Nanobody mutations against a PaaI family thioesterase

The target was a PaaI family thioesterase from Eubacteriales, possibly one domain of the full protein. The site combined a helix near its N-terminus with a proline-rich loop near its C-terminus.

Target sequence: MKRLNPAHTNALLDMINQAPYFRLLSMEMRELGLGHACLEVDLDKKHHNPFGTVHGGVIASVIDTVTFWAIYGDLEEDSGFTSLDCTVNNLGAINKGRLIAKGKRIKTGRSVCIAEAKVEDESGRLLAFGTSKQMVVRGIQTIDHAIQSLGNPPLPPKFIFEAD

The binder was a nanobody of 118 residues, starting from this sequence: QVQLQESGGGLVQAGGSLRLSCAASGTDVEDLSMGWYRQAPGKERELVAGIYRGDSIYYADSVKSRFTISRDNAKNTVYLQMNSLKPEDTAVYYCAAYMSKGSPRFYWGQGTQVTVSS

Numbering runs sequentially along each chain and follows no antibody scheme. Every structure described here, and every gain or loss in binding, was a computational estimate rather than a measurement.

At the start, nanobody S33 in CDR1, Y52, R53 and S56 in CDR2, and Y98 and P104 in CDR3 faced the target helix, from A7 to Q18. Nanobody Y58, F106 and the framework residues Y37, L47 and W108 lay against target P153 to P157. Each trial mutated the best design so far, called the parent.

1. With S33R+R53L+S100Y in place, the target was predicted to be engaged far worse than by the parent. Nanobody S33 had hydrogen-bonded to target D14, and R53 had formed a salt bridge with that same aspartate, while S100 in CDR3 had no steady contact. The variant had no reliable pose. Replacing both polar partners of D14 was a plausible cause, though the three mutations could not be separated.

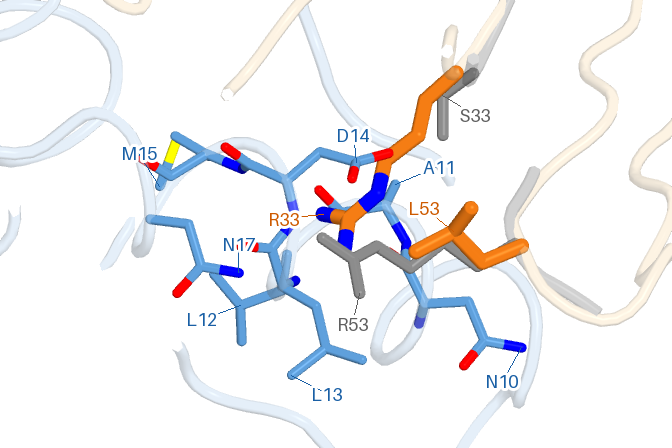
R53L and S33R laid onto the parent's pose near target N10, L13 and D14, with old side chains gray, new ones orange and target residues blue. Throughout, dashed lines are the polar contacts of just the one model drawn; the discussion ignores those that don't recur across predictions.

2. The Y52N+Y98V+F106L variant was modelled as a much weaker binder than the parent and could not be placed with confidence. Nanobody Y52 had rested on target A7, A11 and P156, Y98 on A11, D14 and N152, and F106 on P153. All three rings gave way to smaller side chains, which probably covered less surface, and valine could not replace the tyrosine's hydrogen bond to N152.

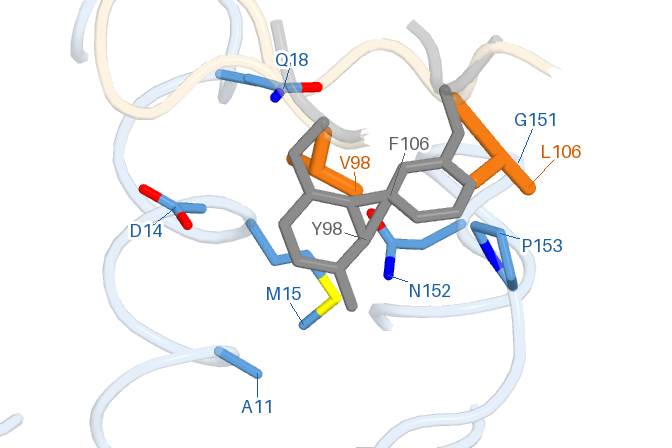
Y98V and F106L laid onto the parent's pose, with target A11, D14, N152 and P153.

3. The predicted effect of Y52L on binding was severely detrimental. This mutation alone left no credible pose. The CDR2 tyrosine had spanned both parts of the site, touching target A7 and A11 in the helix and P156 in the loop. Leucine is also hydrophobic, so I inferred that the ring's reach or flat shape mattered, beyond simple greasiness.

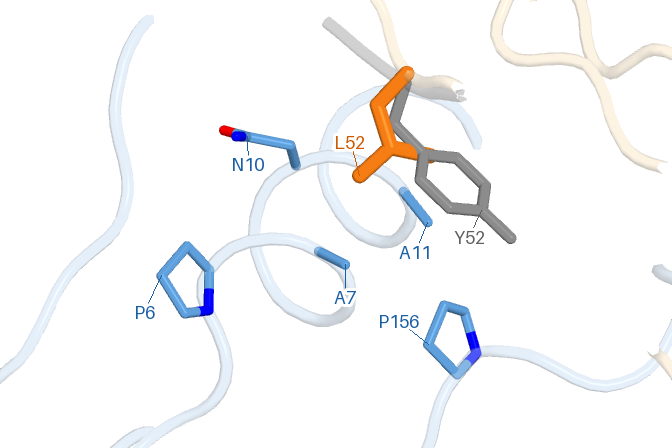
Y52L laid onto the parent's pose, beside target A7, A11 and P156.

4. What Y52I+R53Y+R105K did, basically, was reduce predicted binding sharply, leaving the pose undetermined. Isoleucine removed the same ring as leucine had, and tyrosine at 53 could not keep the salt bridge to target D14. Nanobody R105 in CDR3 had only grazed target Q18, making that conservative swap the least likely culprit.

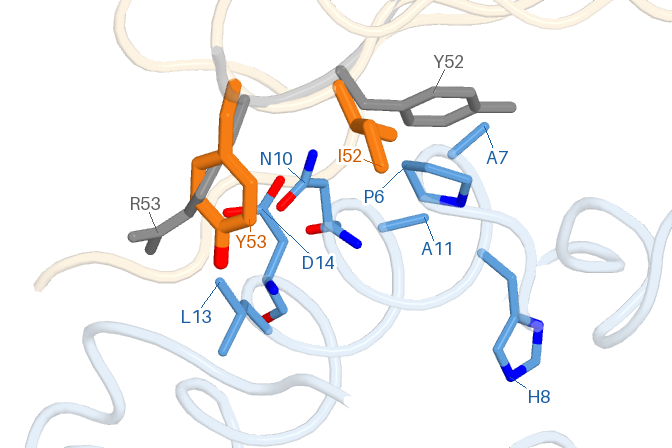
R53Y and Y52I laid onto the parent's pose, near target A7, N10, A11 and D14.

5. S100R: predicted binding improved over the parent. The CDR3 serine had made no steady contact, whereas the arginine reached just far enough to brush target D14 and E28. Contact was light, so the gain may have come from bringing positive charge near two carboxylates. In this model, nanobody R53 also formed salt bridges with both acids. The variant became the parent.

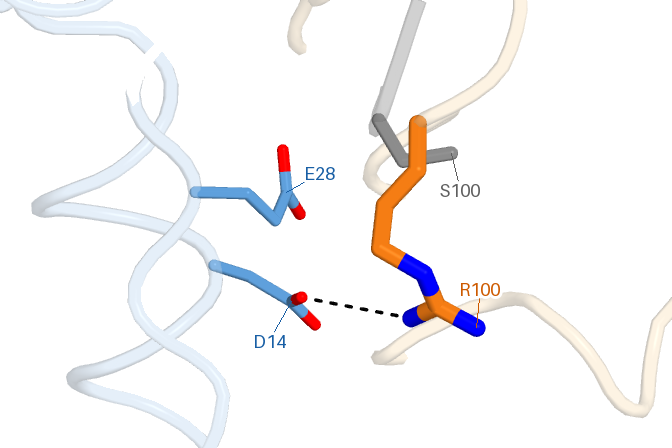
S100R with target D14 and E28.

6. With Y52I+R53T+Y58H in place, modelled engagement fell far below the parent's, and no dependable pose emerged. These CDR2 mutations removed the ring at 52, the salt bridges from R53 to target D14 and E28, and the tyrosine lying on target P156 and P157. Given trial 3, losing Y52 could have been enough, so little was learned about histidine at 58.

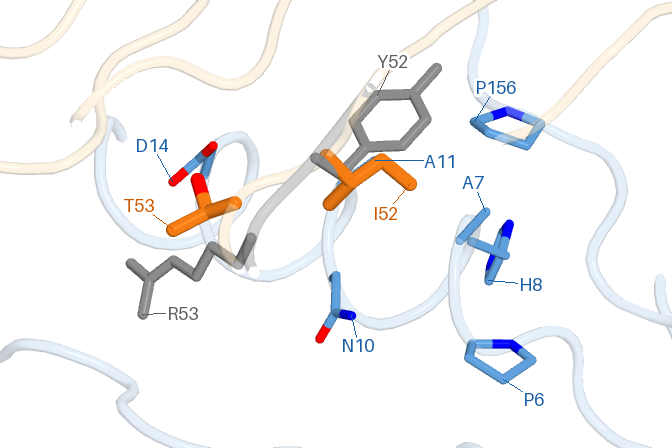
R53T and Y52I laid onto the parent's pose, with target A7, N10, D14 and P156.

7. The R53N+R100E+F106L variant was expected to bind much more weakly than the parent, and its position on the target was unresolved. Both nanobody arginines near target D14 and E28 were gone, and the new glutamate would probably have been repelled by those acids. Leucine also replaced the ring against target P153, so charge was not the only possible explanation.

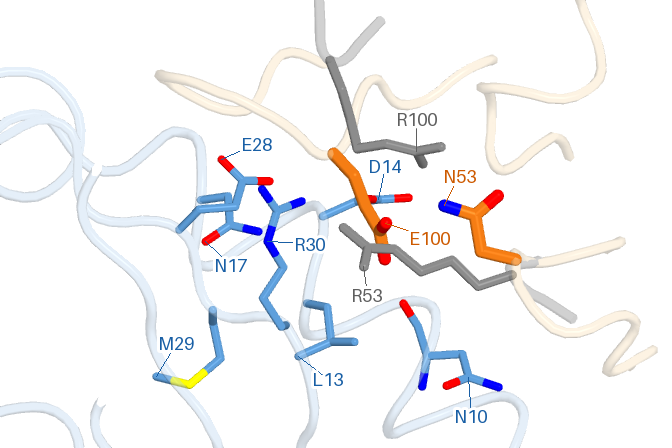
R53N and R100E laid onto the parent's pose, near target L13, D14 and E28.

8. The computed effect of S33A+Y58L+F106W was strongly unfavorable, with no convincing pose. Alanine lacked the hydroxyl that S33 had offered target D14, and leucine lacked the flat face that Y58 had presented to target P156 and P157. Tryptophan kept position 106 aromatic but may have been too bulky beside target P153. Any of these could have contributed.

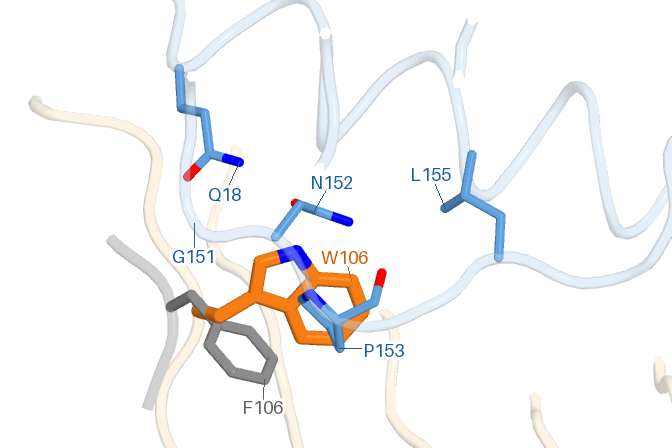
F106W laid onto the parent's pose, beside target G151, N152 and P153.

9. S33K+R53H+Y58W cut predicted binding drastically, and the nanobody found no settled pose. Lysine might seem a good partner for target D14, but serine had already been close enough to hydrogen-bond, so a long side chain may not have fitted. Histidine, shorter and mostly neutral, was a poor substitute for the salt-bridging R53, and tryptophan enlarged the ring facing target P156 and P157.

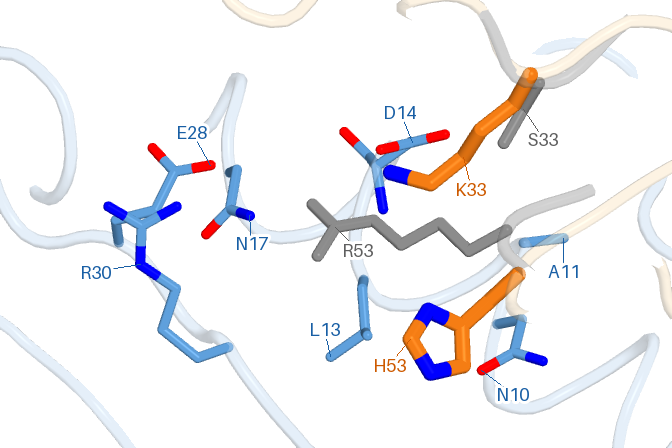
R53H and S33K laid onto the parent's pose, with target N10, D14 and E28.

10. Y52R+R53Q+Y58L: predicted binding deteriorated greatly from the parent's, with no trustworthy pose. The arginine lost at 53, beside target D14 and E28, reappeared at 52, where the tyrosine had faced nonpolar target A7, A11 and P156. That was probably a poor setting for a charge, and target P156 lost its other tyrosine partner, Y58, at the same time.

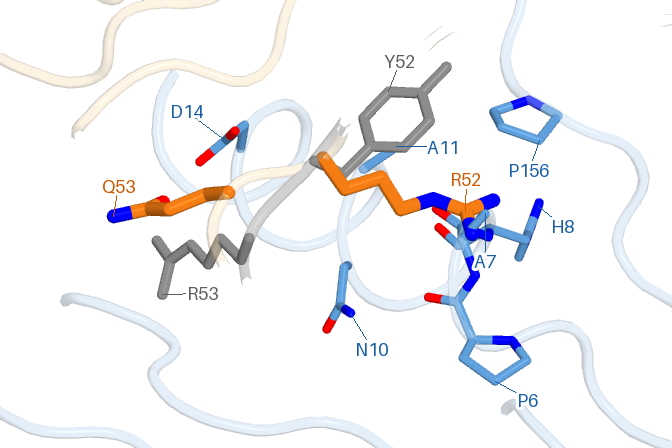
Y52R and R53Q laid onto the parent's pose, near target A7, A11, D14 and P156.

11. With G54K+M99G+R105G in place, the target was predicted to be engaged better than by the parent. Nanobody G54 and M99 had made no steady contact, and R105 had only skimmed target Q18. Now K54 in CDR2 formed a salt bridge with target E31, both new CDR3 glycines made backbone hydrogen bonds to Q18, and Y98 shifted its packing from Q18 to target M15. Shedding two long side chains may have let the backbone approach, though no mutation could be credited individually. All three were carried forward.

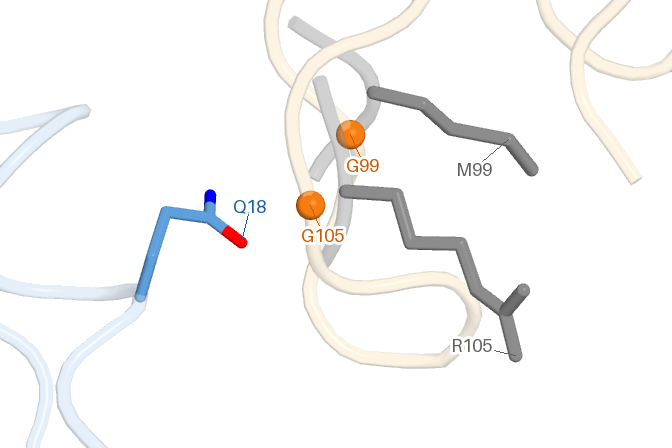
R105G and M99G with target Q18.

12. The Y98R+P104W+F106E variant came out as a far weaker binder than the parent in the prediction, without a secure pose. Nanobody Y98 had packed against target D14, M15 and N152, P104 against R23, and F106 against P153. Two packing rings became charged side chains and a compact proline became very bulky, probably spoiling the fit of CDR3.

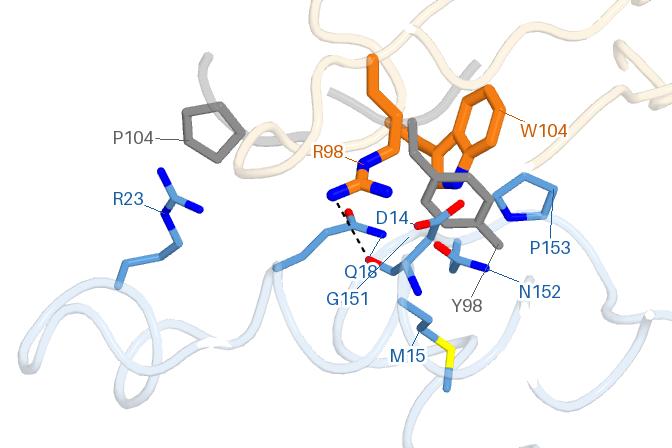
Y98R and P104W with target D14, M15, R23 and N152.

13. The modelled effect of Y58E+G99Y+F106L was heavily detrimental, and placement was again uncertain. Glutamate offered target P156 and P157 a charge where there had been a ring, and leucine removed the ring on target P153. Tyrosine at 99 restored bulk where glycine's backbone had bonded to target Q18, possibly obstructing that approach.

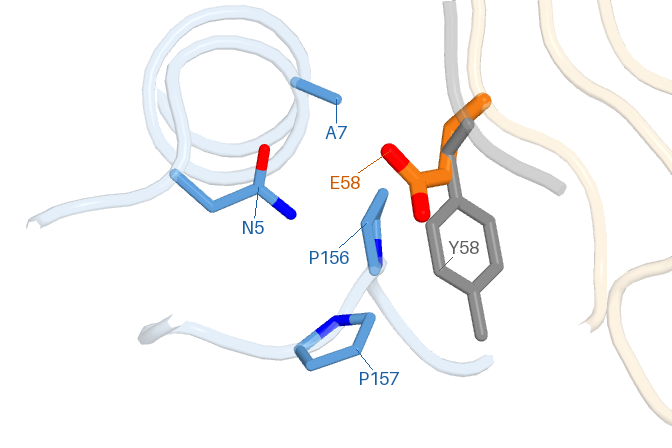
Y58E beside target N5, A7, P156 and P157.

14. G102L+S103P+P104D boosted predicted binding. Nanobody G102 and S103 had had no steady contacts. Now L102 bonded to target R23 through its backbone and P103 lightly touched it, while D104 gave up the proline's packing there. Nanobody R100 gained packing on R23 and a hydrogen bond to the backbone of target N17, and L47 reached target L155. Meanwhile, R53 lost its contacts with target N10, and G105 its bond to Q18. The new side chains touched so little that a reshaped CDR3 seemed the likeliest explanation. This variant became the parent.

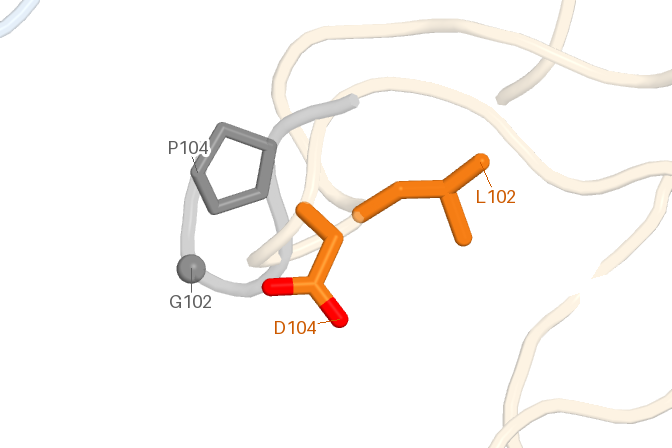
P104D and G102L, with the old binder laid onto the new pose and no target residue close enough to be drawn.

15. S33K+Y58M+Y98K: computed binding dropped far below the parent's, leaving no well-defined pose. Nanobody S33 had held target D14 through both backbone and side chain, and Y58 had covered target P156 and P157. Y98 had bonded to the backbone of target A11 while packing against D14, M15, N152 and P153. Long, flexible side chains presumably could not reproduce these close fits, even with two lysines offered to the aspartate.

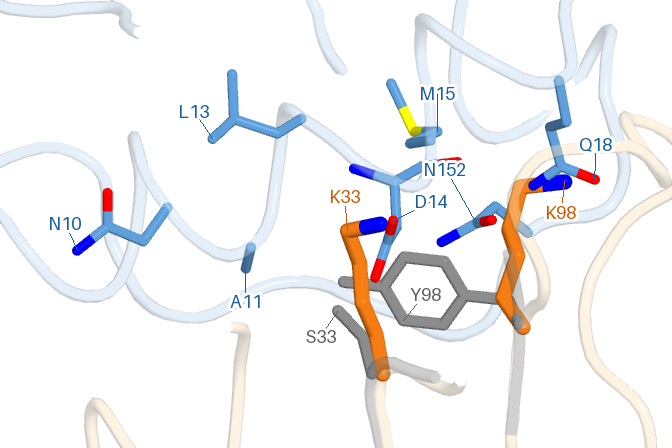
Y98K and S33K laid onto the parent's pose, with target A11, D14, M15 and N152.

16. With G99S+R100S+L102R in place, predicted engagement was far worse than the parent's, although a pose survived. Nanobody R100 had bonded to the backbone of target N17 and M27 and packed against N17 and R23, whereas serine only brushed nearby residues. R102 lost the backbone bond to R23, perhaps through charge repulsion, and S99, like the glycine, made only glancing contact. Nanobody S33 lost its backbone bond to target D14, and L47 and Y98 lost some packing. Regained contacts from R53 to target N10 and S56 to target A7 evidently did not compensate. Losing R100 was a likely contributor, consistent with trial 5.

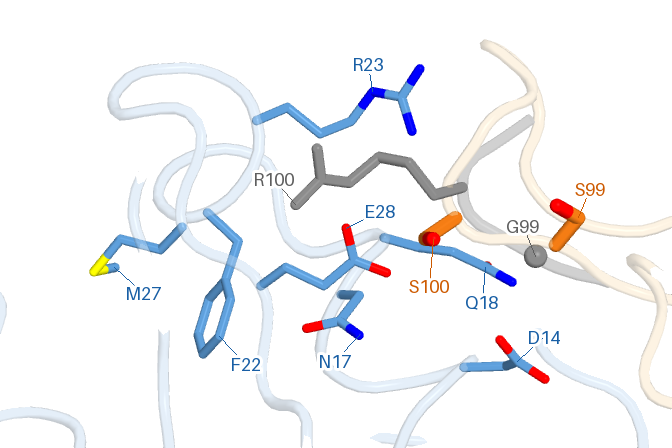
R100S and G99S with target N17, Q18, R23 and M27.

The best design overall came from trial 14 and carried G54K+M99G+S100R+G102L+S103P+P104D+R105G. It had a confidently modelled interface and was predicted to bind far better than the starting nanobody.

Final sequence: QVQLQESGGGLVQAGGSLRLSCAASGTDVEDLSMGWYRQAPGKERELVAGIYRKDSIYYADSVKSRFTISRDNAKNTVYLQMNSLKPEDTAVYYCAAYGRKLPDGFYWGQGTQVTVSS

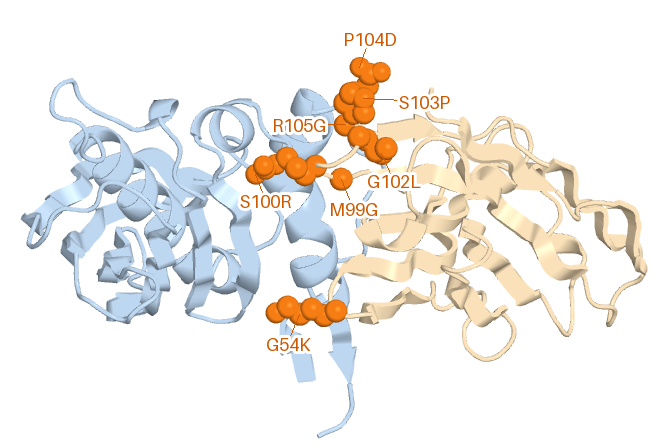
The whole final complex, with the target pale blue, the binder pale orange and the side chains that differ from the start as orange spheres.

For this target, the predictions favored aromatic side chains against the proline-rich loop: nanobody Y58 on target P156 and P157, and Y37, F106 and W108 around P153. They also favored tyrosines at 52 and 98, each spanning helix and loop. Target D14 appeared best served by a small hydroxyl at nanobody position 33 and an arginine at 53. Among these residues, only Y52 was tested alone, and the framework was never varied.

The predicted gains came from positions that initially contributed little. Arginine at 100 helped on its own and eventually reached target N17, R23 and M27. Glycines at 99 and 105, lysine at 54 and the L102, P103, D104 segment were favored only as groups, and the K54 salt bridge was absent from the final interface. The models argued against trading the interface rings for aliphatic or charged side chains, lengthening residue 33, or removing the arginines at 53 and 100.